# Fitting a minibinder to a DUF3240 protein

Let's begin with the surface our binder covers. It belongs to a DUF3240 domain-containing protein from Betaproteobacteria, and it consists mainly of two helices and their adjoining loops. One helix presents a row of acidic side chains. The other leads into a loop carrying tryptophan, proline and histidine.

Here is the target: MSDINHTQLTLILPMALEEAVLDTLLEHPEWVSGFTSMEVSGHGQSQTCDTAAEKVRGRARRVRIDTVMQHADAVQLLALLKSIWPHPEVAYWMTDVQEFGRFV

And here is the starting binder, 91 residues long: SDEEFERVVEFLREKAEDFFESDEEYEALVDKLEEQYEENGGDIYARIFKNERGRIFVFAYIDEDGKVQVTIYIRDKDGNTKKFSRTIDVN

Backbone model:
């Protein structure tokens, strides 16, 4: 069935914040049942290139975190993350989720 | 800079002294923050520390103006929270 109250929260953040943000997610099992993370290459005017390899490629290393939860919970989690880790280069968006579940 | 890091450590002690059960706990957190400070070129450091009184979240980064933005967030075992922020400019 459609679950119109679920959303996917996506975060893009500096690699130095990955552990702290993931640990914060793990502190809130009432909101977050799971997440995935992956290293990605970022392209944008607000990003800086911190290594010689990044300068050569014109890309900044970032982490993308995806997690699906009830929208109300995502709003609360986002507010908390902004309060604890208020870094100007952390980006986020939310996407509607039509159905979320586990096979078993 | 080392001076900026020392100012962050002073702020942490000023605002969060009562969170730590001993000087050894405080020094352990500072050591972890210093490791991250060195690993990240002094640009960003972030740590969660836990004890029986709760959790403390320490975050610092250098903004585009070259100032250090510091956030200390404390959540006790009952769920009560405190937040302290400071901008540090040694110039």
């Amino acid at each position: 069935m459609s679950d119109i109250n679920h959303t996917q929260l996506t975060l893009i953040l500096p690699m130095a914040l990955e552990e702290a943000v993931l640990d914060t997610l793990l502190e809130h099992p009432e909101w977050v049942s799971g997440f995935t993370s992956m290293e990605v290459s970022g392209h944008g005017q607000s990003q800086t290139c911190d290594t010689a390899a990044e300068k050569v490629r014109g890309r900044a290393r970032r982490v993308r975190i995806d997690t699906v939860m009830q929208h109300a919970d995502a709003v609360q989690l986002l507010a908390l993350l902004k309060s604890i880790w208020p870094h100007p280069e952390v980006a986020y968006w939310m996407t509607d989720v039509q159905e979320f579940g586990r096979f078993v | 800079s080392d001076e900026e890091f020392e100012r962050v450590v002073e702020f942490l002690r000023e605002k969060a002294e009562d969170f730590f059960e001993s000087d050894e706990e405080y020094e352990a957190l500072v050591d972890k923050l210093e490791e991250q400070y060195e690993e990240n070129g002094g640009d960003i450091y972030a740590r969660i520390f836990k004890n029986e009184r709760g959790r403390i979240f320490v975050f610092a980064y250098i903004d585009e103006d070259g100032k250090v933005q510091v956030t200390i967030y404390i959540r006790d075992k009952d769920g009560n929270t405190k937040k302290f922020s400071r901008t540090i400019d040694v110039n």

Every structure and every change in binding you will meet is a prediction, with no measurement behind it.

The binder lays a four-stranded sheet across this surface. Its A46, I48, F57 and F59 gather around target W85, while its R55 and R75 pair with target E27. Each design adds several mutations to the best binder so far, which we'll call the baseline. Mutations are always in the binder, and I'll say "target" whenever I mean the other side.

## The sheet over target W85

We start with I48P, F57W, T71S and R75L, and get a far poorer predicted binder. On strand 1, I48 rests against target D23 and W85, whereas proline only grazes target E27. On strand 3, L75 gives up arginine's salt bridge to target E27 and hydrogen bond to target H28. W57 and S71 keep their predecessors' partners, but the binder shifts, perhaps because proline lacks the backbone hydrogen that a strand uses for pairing.

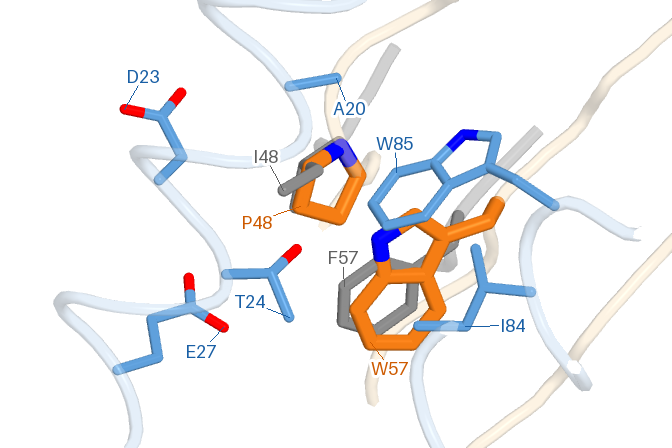
F57W and I48P near target D23, E27, I84 and W85, with old side chains in gray, new ones in orange and target residues in blue. Only one of the repeated predictions is pictured each time, with dashes for its possible hydrogen bonds; the text follows the consensus of the predictions, so the two can differ.

Back on the starting sequence, take N40S, K50R, F59E and R75I. This design ranks far lower, and it cannot be placed reliably on the target. In the baseline, F59 on strand 2 lies against target L17, W85, P86 and H87. Putting a carboxylate in that largely nonpolar spot is probably costly, and isoleucine at 75 has no charge to offer target E27.

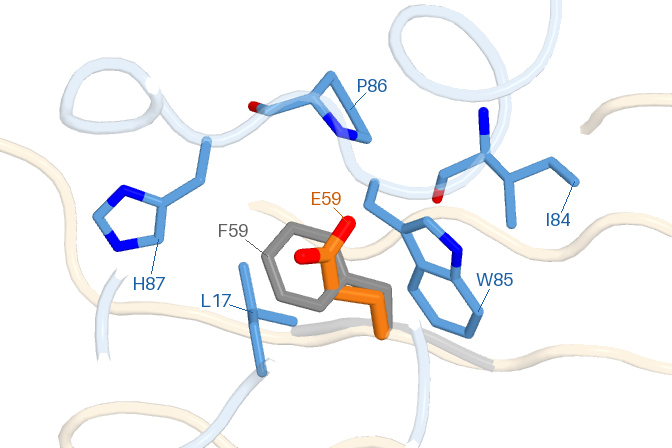
F59E laid onto the baseline pose, among target L17, W85, P86 and H87.

The combination N40T, F57V, F59L and K83L is expected to hurt badly. V57 still reaches target I84 and W85, but L59 retains only target W85, and L83 loses lysine's hydrogen bond to the backbone of target S83. The binder also moves. It seems that greasy side chains need the proper shape as well.

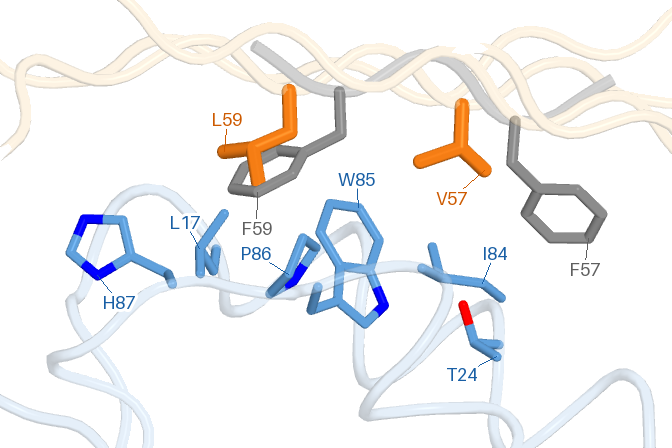
F59L and F57V beside target L17, I84, W85 and H87.

## The outer strands

With D43K, I44P and S85R, the design ranks far lower. Its position on the target is uncertain, so we reason from the baseline. There, D43 and S85 have no lasting partners, while I44 on strand 1 touches target A16, L17 and H87. Proline could disturb both that packing and the strand, which makes it my main suspect.

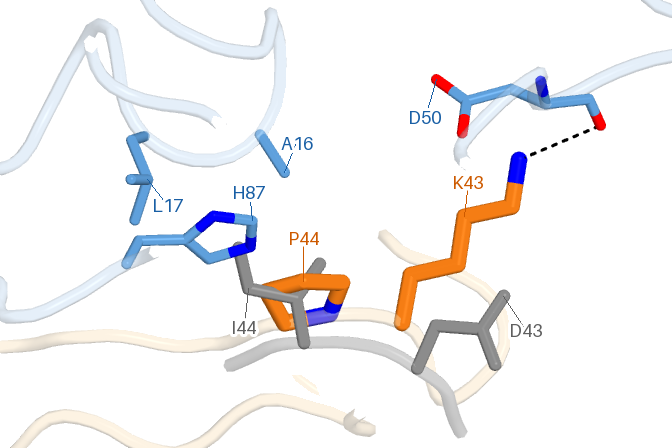
I44P and D43K with target A16, L17, D50 and H87.

Now I48S, K83I and S85R: together they make a better predicted binder. At 48, isoleucine's contacts with target D23 and W85 give way to a hydrogen bond with that aspartate, and a hydroxyl is plausibly the kinder neighbor for an acid. On strand 4, I83 leans on target S83, while the previously idle position 85 takes over the hydrogen bond to its backbone. Binder Q36 also gains a hydrogen bond to the backbone of target A16. We can't divide the credit, and all three mutations enter the baseline.

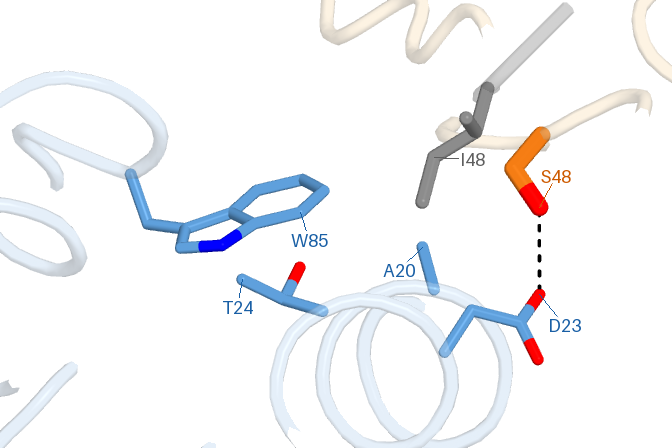
I48S beside target A20, D23, T24 and W85.

## The aromatic rings of strand 2

On that new baseline, R55K, F59S, I83L and R85Y give a much poorer predicted binder. K55 preserves the salt bridges to target D23 and E27, and Y85 preserves the bond to target S83, though L83 hardly reaches that serine. The conspicuous change is at 59, where serine bonds to target H87 but abandons all of the ring's packing, probably leaving a hollow. Binder R75 also loses its salt bridge.

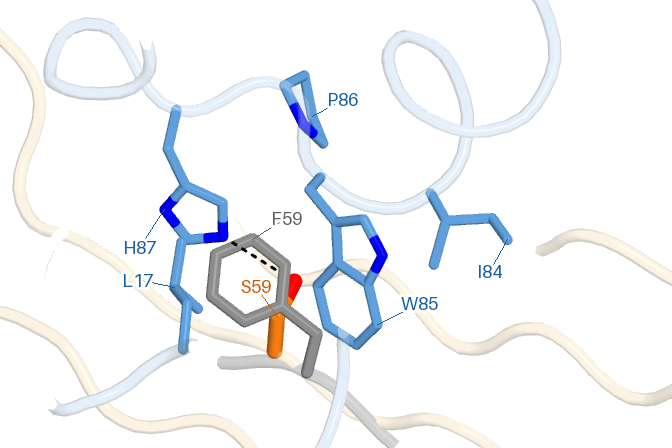
F59S among target L17, W85, P86 and H87.

Next come A46I, F57Y, Y61N and R75L, which are expected to hurt greatly. No trustworthy complex emerges. Baseline A46 sits against target W85, where isoleucine may be too bulky. Asparagine may be too short to copy Y61's hydrogen bond to the backbone of target P86, and leucine cannot replace R75's charge.

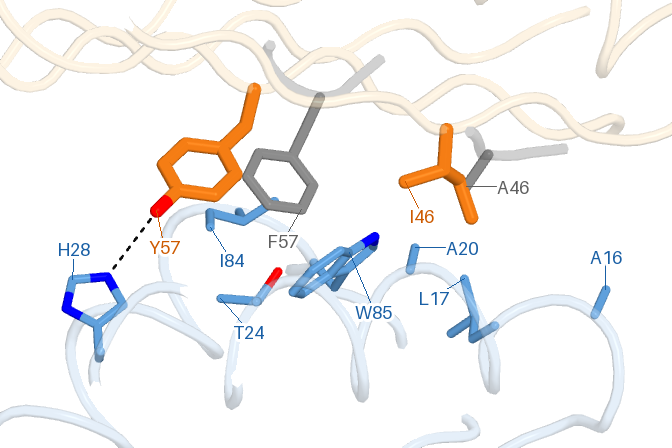
F57Y and A46I near target L17, A20, T24 and W85.

The design carrying N40H, F59M and R85A ranks far lower. H40, on helix 2, makes fuller contact with target A16, and M59 touches everything phenylalanine does. However, A85 drops the bond to target S83, and binder R75 loses its salt bridge to target E27. Those polar losses may matter, or a flexible methionine may fill the site less well than a rigid ring.

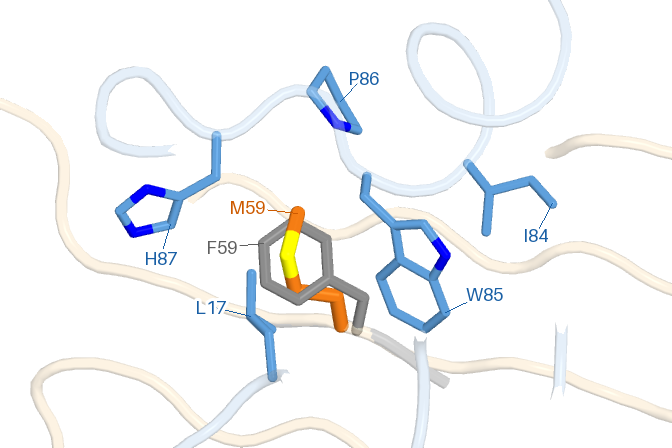
F59M surrounded by target L17, W85, P86 and H87.

## From target A16 across to target I84

What about Q36H, A46R and R75Q? They yield a far poorer predicted binder, with no dependable placement. Arginine at 46 brings a long, charged chain to where a methyl group meets target W85, so crowding is a reasonable guess. Histidine may also lose Q36's bond to target A16, and glutamine at 75 cannot form a salt bridge.

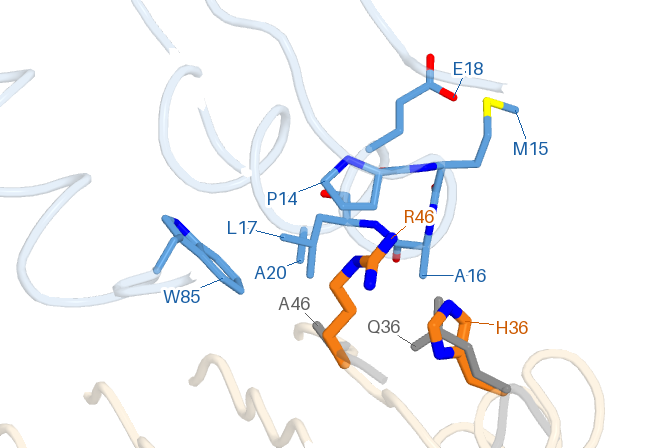
A46R and Q36H laid onto the baseline pose, near target A16, L17, A20 and W85.

Combine S48A, F59Y, Y61L and R75P, and the design ranks much lower. Its docking is unresolved, but look at what is removed: the hydroxyl that bonds to target D23, the tyrosine that bonds to target P86, and the arginine that pairs with target E27. Proline may distort strand 3 too, so we learn little about Y59 itself.

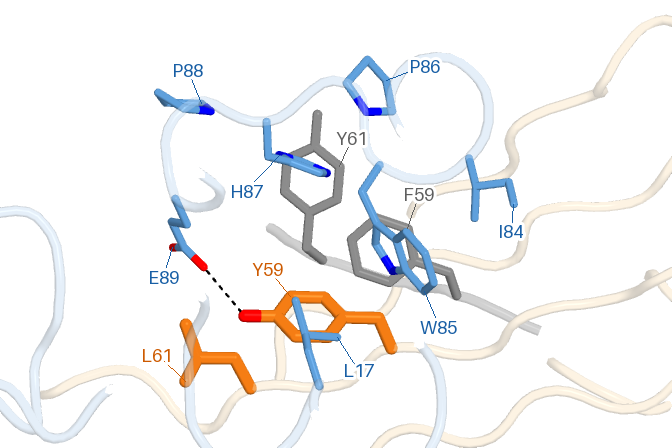
F59Y and Y61L with target L17, W85, P86, H87 and P88.

The set Q36N, F59Y and Y73K is expected to hurt substantially. The shorter N36 merely brushes target A16, and Y59 keeps its neighbors except target P86. On strand 3, K73 gives up tyrosine's contact with target L80 and pairs with target E27, while binder K50 and R55 lose their bridges to that glutamate. The new charge may simply displace existing partners.

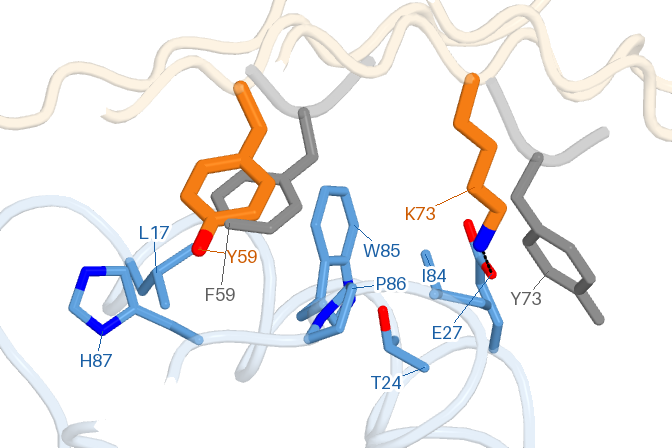
F59Y and Y73K near target L17, E27, I84 and W85.

## The acidic helix and the neighboring loop

S48H, F57N and T71W produce a much poorer predicted binder. H48 still bonds to target D23, but binder R55 loses its salt bridge there. N57 stays against target W85, a rather nonpolar setting for an amide. W71 settles on target P86, and binder Y61 loses its hydrogen bond to that proline. The larger side chains may be gaining contacts at their neighbors' expense.

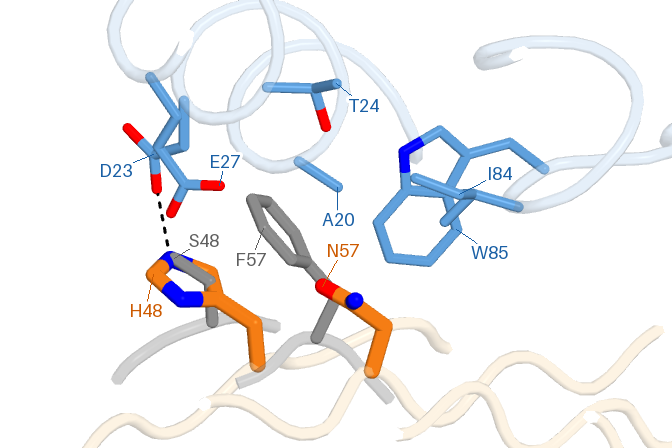
F57N and S48H beside target D23, T24, I84 and W85.

With R47N, Y73V and I83L, the design ranks far lower, and the prediction settles on no clear arrangement. Baseline R47 forms a salt bridge with target E19, which neutral asparagine cannot do. Valine is probably too small to span target L80 and I84 as Y73 does.

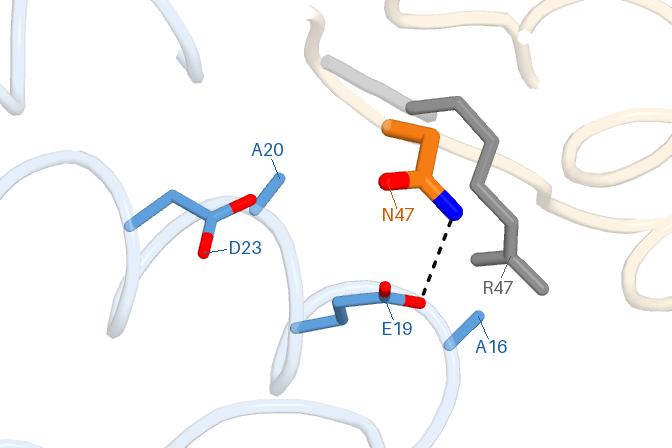
R47N near target A16, E19, A20 and D23.

Consider Y61V, T71V and R75S, which are expected to hurt severely. We have no reliable new contacts to inspect. T71 only skims the target in the baseline, so I suspect the other two mutations, which shorten side chains that reach the backbone at target P86 and E27.

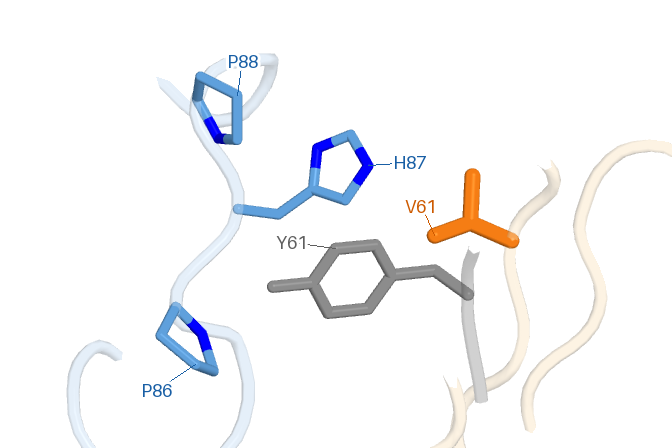
Y61V beside target P86, H87 and P88.

Q36M, R47L and S48H make a far poorer predicted binder. Methionine forfeits the hydrogen bond to target A16, and leucine the salt bridge to target E19. H48 again bonds to target D23 while binder R55 again lets go of it. That repetition suggests serine leaves room for the arginine where histidine does not.

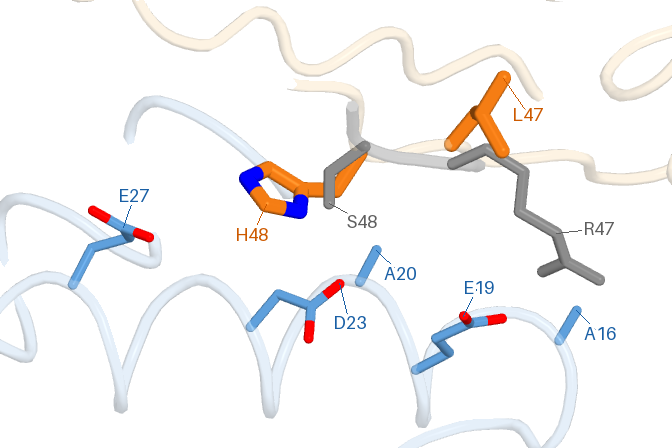
S48H and R47L with target E19, A20, D23 and E27.

Take K15V, K32R, D43K and F57I. This design ranks higher. On helix 2, R32 forms a salt bridge with target E19, where lysine has no steady partner. I57 leaves target D23 and T24, keeps target W85 and picks up target I84, plausibly better company for a hydrocarbon. Binder S48 now nestles against target A20 and D23.

V15 makes no lasting contact, and K43 sits near the like charge of target K55, so the contacts show no benefit from either. All four mutations pass into the baseline, with their separate effects unknown.

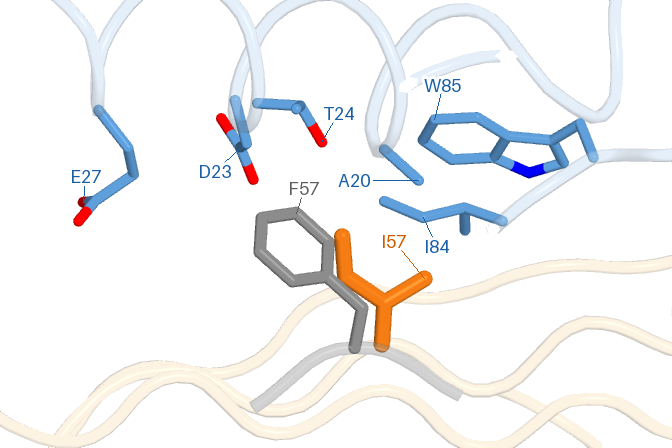
F57I among target D23, T24, I84 and W85.

From there, I44Y, Y61L, R75Q and R85M are expected to hurt a great deal, and the complex cannot be modelled with confidence. Tyrosine may overfill I44's place against target P14, L17 and H87. The other mutations replace side chains that bond to the backbone at target P86, E27 and S83, possibly loosening several anchors at once.

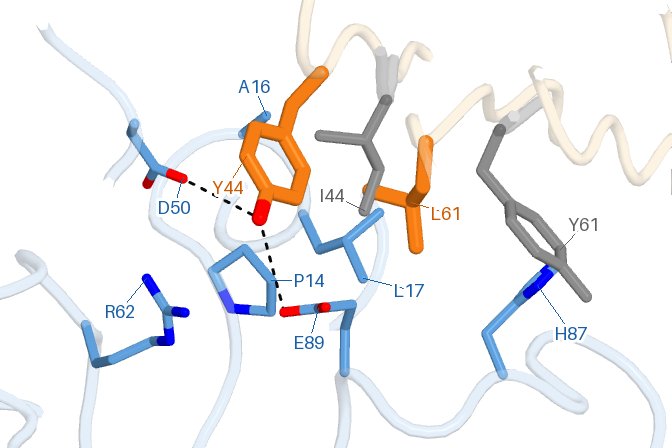
I44Y and Y61L near target P14, L17, H87 and E89.

## The whole interface

The best design overall carries I48S, K83I and S85R together with K15V, K32R, D43K and F57I. It ranks far higher than the start, and its interface is predicted with confidence.

Here is its sequence: SDEEFERVVEFLREVAEDFFESDEEYEALVDRLEEQYEENGGKIYARSFKNERGRIIVFAYIDEDGKVQVTIYIRDKDGNTKIFRRTIDVN

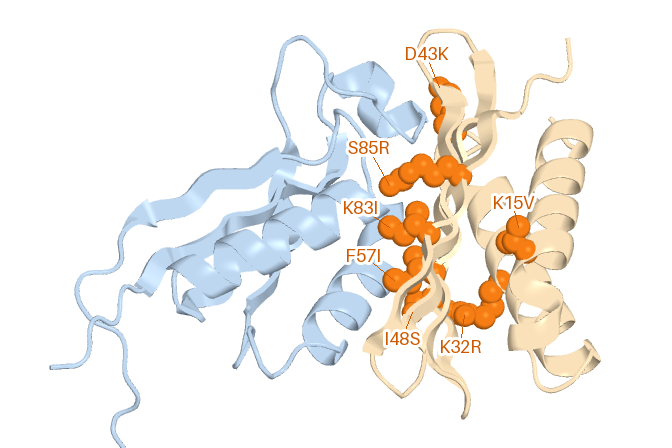
The final complex, with the target in pale blue, the binder in pale orange and side chains that differ from the start as orange spheres.

So what does this target want? Since the mutations always come in groups, the preferences at single positions are inferences.

In the middle, the predictions favor closely fitted nonpolar side chains around target L17, I84 and W85: isoleucine at binder positions 44 and 57, a small alanine at 46, phenylalanine at 59 and a tyrosine ring at 73. Along the acidic helix they favor positive charge, with binder R32 and R47 facing target E19, R55 bridging target D23 and E27, and K50 and R75 joining it at the latter. A small hydroxyl at 48 suits target D23. Around the rim, they favor hydrogen bonds from binder Q36, Y61 and R85 to the backbone of target A16, P86 and S83, with binder I83 resting on that serine.

They argue against proline in the strands, extra bulk at 46, histidine at 48, and stripping away the polar anchors. Every design that replaces binder F59, Y61 or R75 ranks far lower, so those are the residues the predictions most consistently favor keeping.